Engineer: The target is a MazF family toxin-antitoxin system protein from Paucilactobacillus suebicus, with this sequence: MALVESEDGKTRPILILETDGNGIKFFKITSKYENKSAFIKAQYFPITDWNAVGLTKPSYIDTGKIYNIDNLVSFNIKQIGILPVDDINKLAQFIREYQMRIKKLNE

The starting nanobody, numbered sequentially along its chain, is: EVQLVESGGGLVQTGGSLRLSCTASGSNFPDHPLGWYRQVPGTQYELVAGIDEEGETGYEDSVKGRFTISRDNAKNTLYLQMNSLKPEDTGMYYCAGAMPFFIPSSWGQGTQVTVSS

Folding the sequences together gives this model.
């Protein structure tokens, strides 16, 4: 996991999925959970031991979209920790089970 | 797109060792995070060992101390050294980045590891 500094000077944590010489693909990590709809929350994977992976608040992986940074020169990226393999496997299962969670919300 | 090719699997007895290799087909080896994944038929793929572009490694708890992932940039090769193999390590092993694991896509051919009791 890493912190990326956006063009407005704010930093946010991300989970890097792929790097390709000129860019990265990632999920965003957010602590802003309580004000989201139930359908948005169905895409937020809770990070169980967020403090151990270098985060300062209860945090979630936003699996709703994969983001791209096309030009790394425009961004400052600092690695802050690694997600344990067990949590990576749980995240993959969470993503695969998305449709089942949406079905339950519509009941 | 770069095709990763796995090799080194086989049939071994419990307690045996194998070394898996992963090479790029026809192009440079990727510089992004890589992992070894395994599947027992009828189950989900699971990440067994990962290595990032800075060389940081992580392992599934069931293989810690027995398996070692490594990357040789000079040879464009990823390795998985598997020691003290157990029957529950049996499965098809794949080398891939994180994207195929999170976003449905095709996996490579894989390499079969079979551990007899």
């Amino acid at each position: 996991m890493a912190l990326v500094e956006s063009e407005d000077g704010k930093t946010r944590p991300i989970l890097i999925l792929e790097t390709d010489g000129n860019g990265i693909k990632f999920f965003k990590i957010t602590s802003k959970y309580e004000n989201k709809s139930a359908f948005i929350k169905a895409q937020y994977f809770p990070i169980t031991d967020w403090n151990a992976v270098g985060l300062t608040k209860p945090s979630y992986i936003d699996t709703g979209k994969i983001y791209n940074i096309d030009n790394l020169v425009s961004f400052n990226i600092k690695q802050i920790g690694i997600l344990p393999v067990d949590d990576i496997n749980k995240l993959a299962q969470f993503i695969r089970e998305y449709q089942m969670r949406i079905k339950k919300l519509n009941e | 797109e770069v095709q990763l090719v796995e090799s080194g699997g086989g049939l071994v007895q419990t307690g045996g060792s194998l070394r898996l290799s992963c090479t790029a087909s026809g192009s440079n080896f990727p510089d992004h995070p890589l992992g070894w994944y395994r599947q027992v038929p009828g189950t989900q793929y699971e990440l067994v060992a990962g290595i990032d572009e800075e060389g940081e490694t992580g392992y599934e708890d069931s293989v810690k101390g027995r398996f070692t992932i490594s990357r040789d940039n000079a040879k464009n090769t990823l390795y998985l050294q598997m020691n003290s193999l157990k029957p529950e390590d049996t499965g098809m092993y794949y080398c891939a980045g994180a994207m195929p694991f999170f976003i449905p896509s095709s996996w490579g051919q894989g390499t079969q590891v079979t551990v007899s009791s």

Analyst: All structures and changes in binding here are computational predictions, and none is confirmed by measurement.

Engineer: What happens with Pro33Asp, Gly58Asp, Met99Arg and Phe102Tyr together in the nanobody?

Analyst: Predicted affinity falls sharply, and no reliable binding pose emerges. In the starting design, CDR3 residues Met99 and Phe102 both rest on target Leu17, and Phe102 also reaches target Ile88, Leu91, Ala92 and Ile95. Added charge or polarity may suit this greasy patch poorly, but no single edit can be blamed.

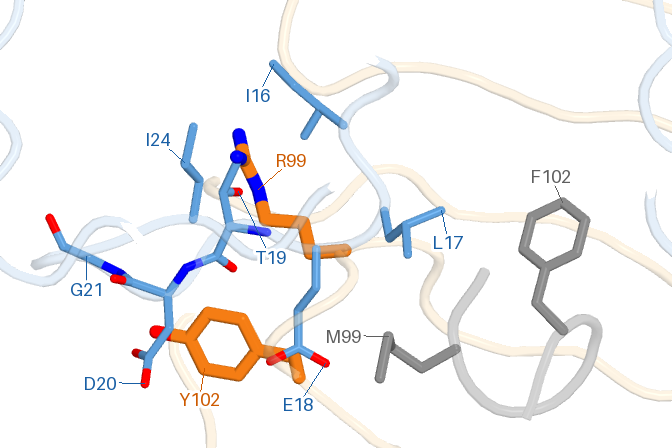
Phe102Tyr and Met99Arg overlaid on the earlier pose near target Leu17, Glu18 and Thr19, with old side chains gray, new ones orange and target residues blue. Throughout, dashed lines are the polar contacts of just the one model drawn; the text counts only contacts that most of the models share.

Engineer: And Phe101Leu alone, in CDR3?

Analyst: Predicted binding is essentially unchanged. Phe101 lies against target Ile88, Asn89 and Ala92, while leucine keeps only Ala92, and some neighboring contacts lapse. The ring appears dispensable, but the edit is not kept.

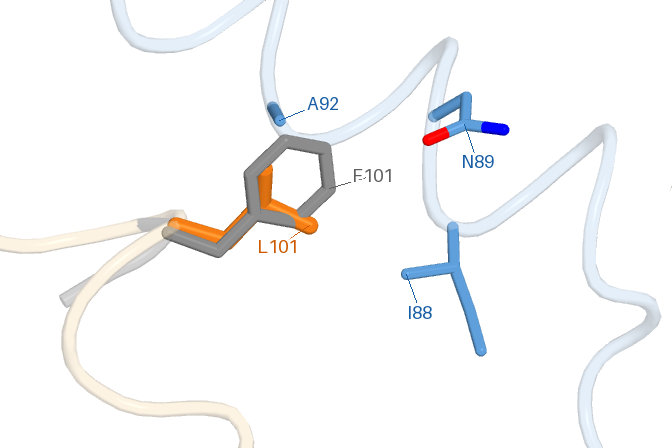
Phe101Leu beside target Ile88, Asn89 and Ala92.

Engineer: What about Tyr59Asn in CDR2?

Analyst: Predicted binding is greatly reduced, with no dependable pose. Tyr59 only grazes target Val85, so its contacts don't explain the loss. It may support the nanobody's own structure.

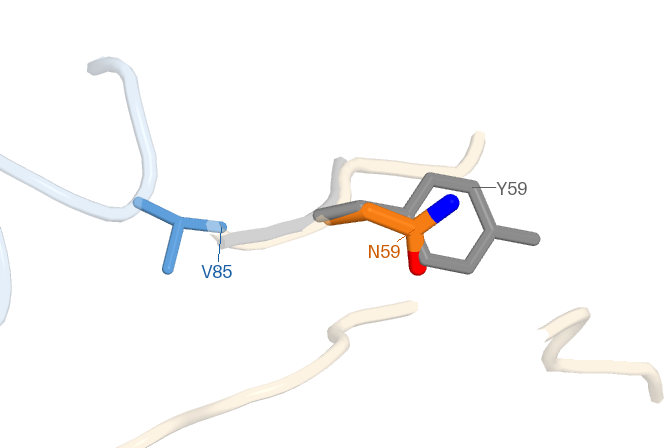
Tyr59Asn overlaid on the earlier pose near target Val85.

Engineer: Suppose we combine Pro33Asp, Asp52Thr, Phe101Gly and Ser105Thr?

Analyst: That is expected to reduce affinity severely, and the placement becomes uncertain. The edits remove Asp52, which hydrogen-bonds to target Gln79, and the side chain covering target Ala92. They also put a charge near target Leu17 and Glu18. Any of these could contribute.

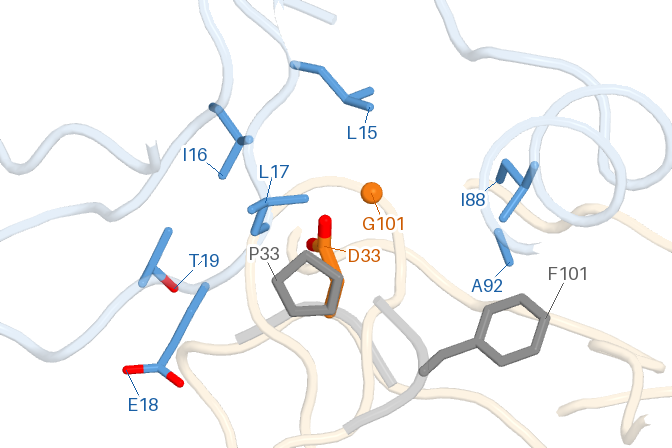
Phe101Gly and Pro33Asp overlaid on the earlier pose near target Leu17, Glu18, Ile88 and Ala92.

Engineer: How does Glu54Tyr in CDR2 fare?

Analyst: Predicted affinity decreases steeply, leaving no trustworthy pose. Glu54 merely brushes target Gln79, so lost contacts offer little explanation. A bulky ring may be hard to accommodate here.

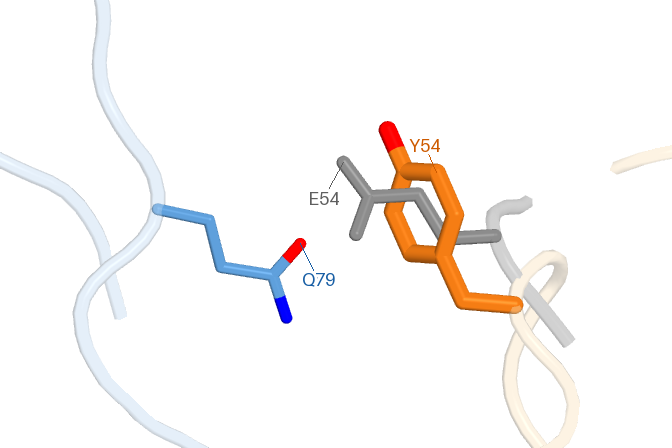
Glu54Tyr near target Gln79.

Engineer: What does His32Leu do in CDR1?

Analyst: Predicted binding is reduced. His32 sits against target Glu18 and Thr19, whereas leucine hardly reaches Thr19, and binder Met99 loses target Ile66. This polar stretch of strand may prefer a polar neighbor.

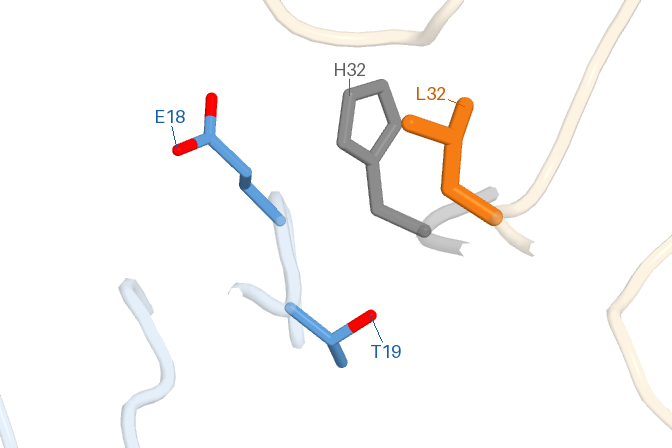
His32Leu beside target Glu18 and Thr19.

Engineer: What about Pro33Gly, Glu54Lys, Gly58Leu and Ile103Leu?

Analyst: Predicted affinity drops heavily, and the complex has no convincing arrangement. Of the original residues, only Ile103 makes a firm contact, with target Ile66. A looser CDR1 or crowding near target Val85 might matter, but the effects can't be separated.

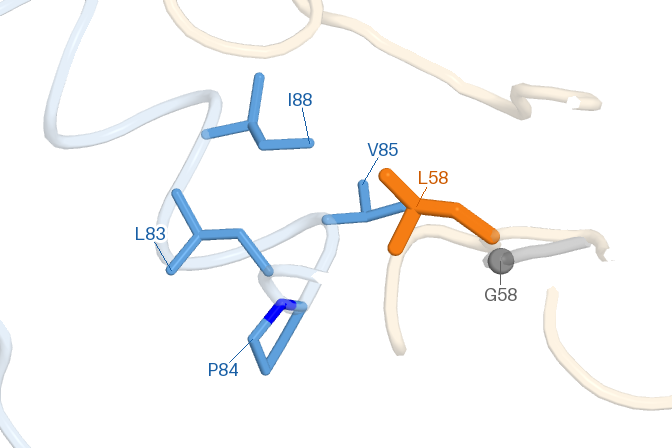
Gly58Leu overlaid on the earlier pose near target Pro84, Val85 and Ile88.

Engineer: And Asp31Val, His32Gln, Glu54Gly and Phe102Ile?

Analyst: Predicted affinity rises, making this the best design so far, and all four edits carry forward. Val31 settles against target Glu18, and Gln32 forms a backbone-to-backbone hydrogen bond with target Thr19. Ile102 keeps target Leu17 and Ile95 and reaches Phe27 and Ile66, while Gly54 has no lasting contact.

Elsewhere, binder Glu56 meets target Ile82, Asp61 gains a backbone hydrogen bond with target Asp86, and Met99 trades target Glu18 and Ile66 for Ile88. Binder Gln44 loses its hydrogen bond to target Arg96. Removing acids near an acidic strand and refitting the hydrophobic patch could both help, though no edit earns the credit alone.

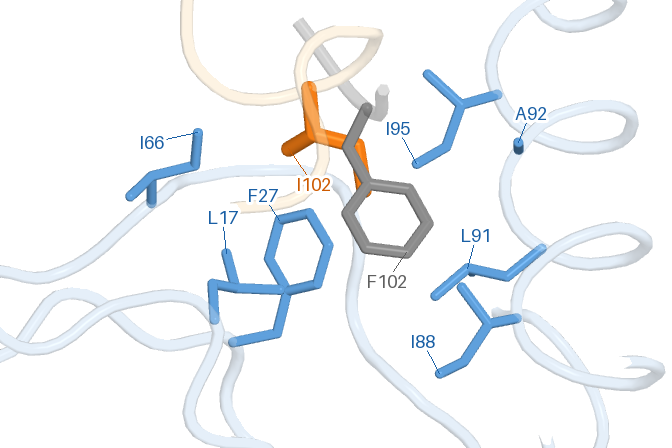
Phe102Ile among target Leu17, Phe27, Ile66, Leu91 and Ile95.

Engineer: On that design, what does Phe101Ile do?

Analyst: Predicted binding is improved, so the edit joins the best design so far. Both side chains rest on target Ala92, but now binder Ile102 does too. Binder Glu60 is no longer close to the like-charged target Asp86, although Ile103 loses target Glu18. The compact, branched side chain may let the loop seat better against the helix.

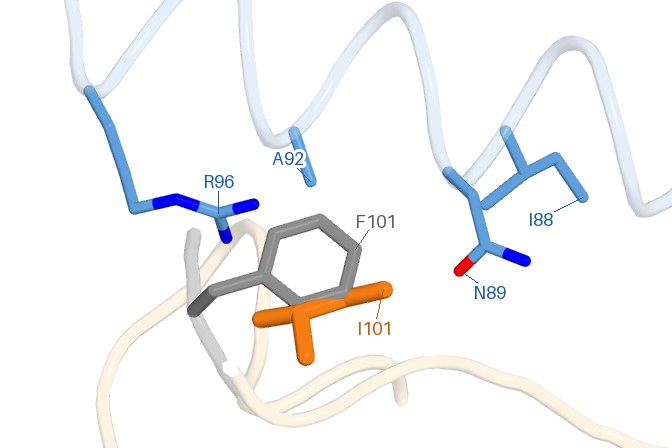
Phe101Ile beside target Ile88, Asn89, Ala92 and Arg96.

Engineer: What if we make Val31Asn, Met99Val, Ile101Phe and Ile102Phe?

Analyst: Predicted affinity falls a long way, with no credible pose. The variant undoes the helpful edit at 101, shortens the side chain spanning target Leu17 and Ile88, and replaces the valine against target Glu18. The starting design accommodates both phenylalanines, so the rings alone are an unlikely explanation.

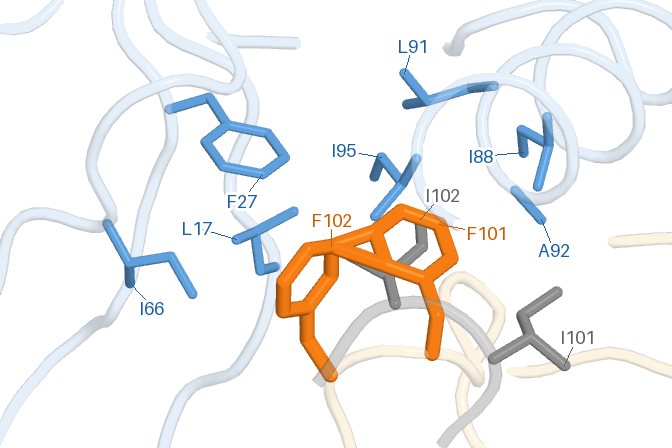
Ile102Phe and Ile101Phe near target Leu17, Phe27, Ala92 and Ile95.

Engineer: How about Gly58Thr, Met99Glu, Ile101Phe and Ile103Ser?

Analyst: Predicted binding is much reduced, and the docking is unresolved. Met99 and Ile103 both cover target Leu17 in the best design so far. An acid and a small polar residue would plausibly cover it poorly, though the other edits may contribute.

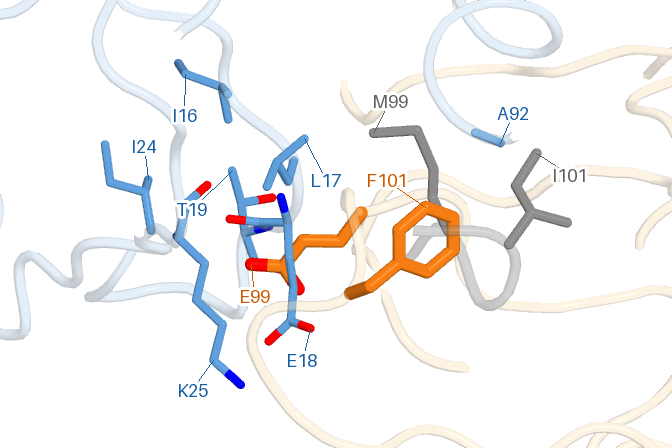
Ile101Phe and Met99Glu overlaid on the earlier pose near target Leu17, Glu18, Lys25 and Ala92.

Engineer: What about Ile103Gly by itself?

Analyst: It is expected to reduce affinity substantially. Ile103 lies against target Leu17 and Lys25, while glycine holds no contact and the nanobody shifts. Binder Ile101 picks up target Ile95, but Val31 loses target Glu18, Gln32 loses its bond to target Thr19, and Ile102 leaves target Leu91. The side chain at 103 seems to brace the wider interface.

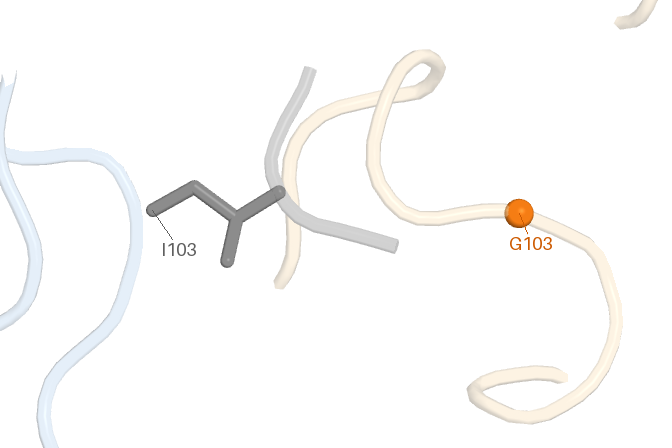
Ile103Gly, with the earlier binder overlaid on the new pose and no target residue near enough to draw.

Engineer: And Glu53Asp in CDR2?

Analyst: Predicted affinity stays about level, and the edit is not adopted. Either acid only skims target Thr19, so shortening it probably matters little.

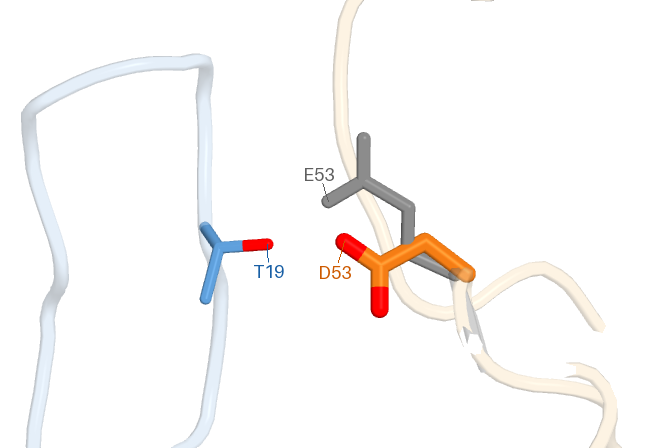
Glu53Asp near target Thr19.

Engineer: What comes of Gly58Ser?

Analyst: Predicted binding is again about unchanged, so Gly58 stays. Serine lightly touches target Ile82 as well as Val85, while binder Glu60 comes near target Asp86 again. There seems to be room for a small side chain, with no evident benefit.

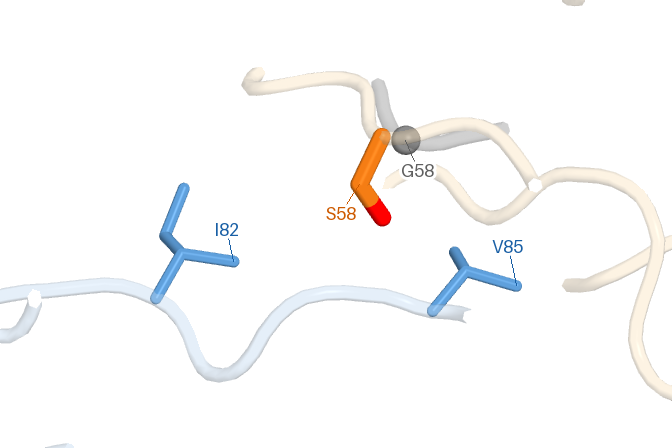
Gly58Ser near target Ile82 and Val85.

Engineer: Suppose we try Gln32Tyr, Gly58Met, Tyr59Trp and Ile102Asp?

Analyst: Predicted affinity decreases drastically, and no pose can be trusted. Ile102 nestles among target Leu17, Phe27, Leu91, Ala92 and Ile95, where burying a charge should be costly. That is a likely cause, but the other edits all add bulk and could also interfere.

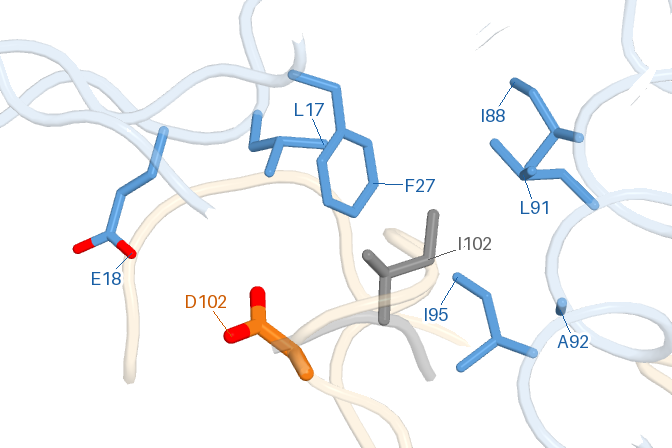
Ile102Asp among target Leu17, Phe27, Leu91, Ala92 and Ile95.

Engineer: What does Ile101Asp do alone?

Analyst: Predicted affinity falls. Aspartate exchanges the contact with target Ala92 for a salt bridge to target Arg96. Meanwhile, binder Met99 moves from target Leu17 and Ile88 to Leu91 and Ala92, Ala98 loses target Glu18, and Glu60 approaches target Asp86. The salt bridge apparently does not repay the disturbed packing and charge repulsion.

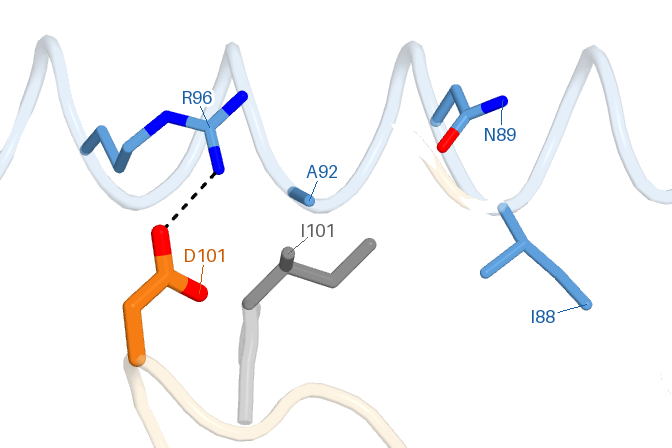
Ile101Asp beside target Ala92 and Arg96.

Engineer: And Gln32Tyr, Met99Leu, Ile101Gly and Ile102Phe?

Analyst: Predicted binding is sharply reduced, without a well-defined pose. Glycine removes the side chain on target Ala92, the edits at 99 and 102 reshape the cover over target Leu17, and tyrosine adds bulk beside target Thr19. Their individual shares are unknown.

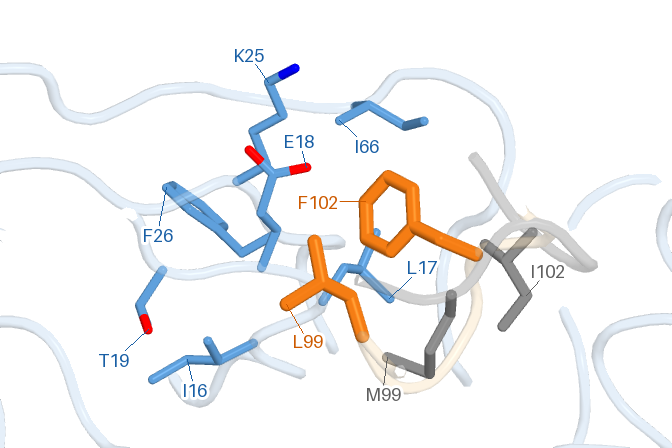
Ile102Phe and Met99Leu overlaid on the earlier pose near target Leu17, Lys25 and Ile66.

Engineer: Which design is best overall?

Analyst: The one carrying Asp31Val, His32Gln, Glu54Gly, Phe101Ile and Phe102Ile. Its modelled interface is confident, and predicted binding is greatly improved over the start. Its sequence is: EVQLVESGGGLVQTGGSLRLSCTASGSNFPVQPLGWYRQVPGTQYELVAGIDEGGETGYEDSVKGRFTISRDNAKNTLYLQMNSLKPEDTGMYYCAGAMPIIIPSSWGQGTQVTVSS

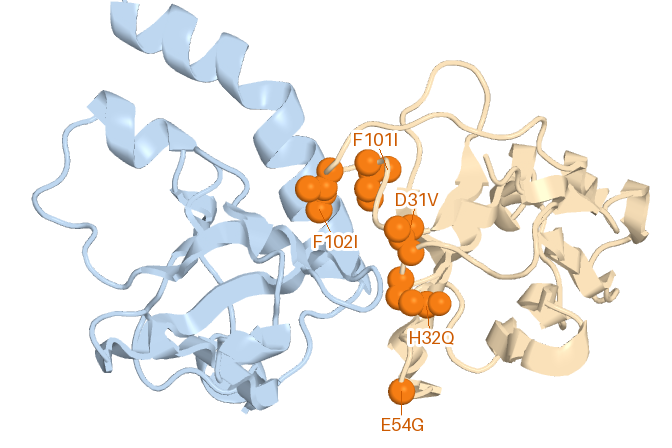
The final complex, with the target pale blue, the binder pale orange and side chains that differ from the start as orange spheres.

Engineer: What does this target want from a binder?

Analyst: The predictions favor aliphatic CDR3 side chains on the hydrophobic patch between the target's strands and helix. Binder Met99 covers target Leu17 and Ile88, Ile101 rests on Ala92, Ile102 fits among Leu17, Phe27, Leu91, Ala92 and Ile95, and Ile103 leans on Leu17 and Lys25. The single edits support isoleucine at 101 and 103 most directly, while the evidence at 99 and 102 comes from combinations.

Around that core, the favored design sets Val31 and Ala98 against target Glu18, with a polar Gln32 whose backbone bonds to target Thr19. Framework Leu47 covers target Val85 and Ile88, and framework Gln44 and Asp61 meet target Arg96 and Asp86.

The predictions disfavor glycine at 103, leucine at 32, tyrosine at 54 and asparagine at 59. They also argue against charge in the CDR3 core, even at 101, where it can form a salt bridge.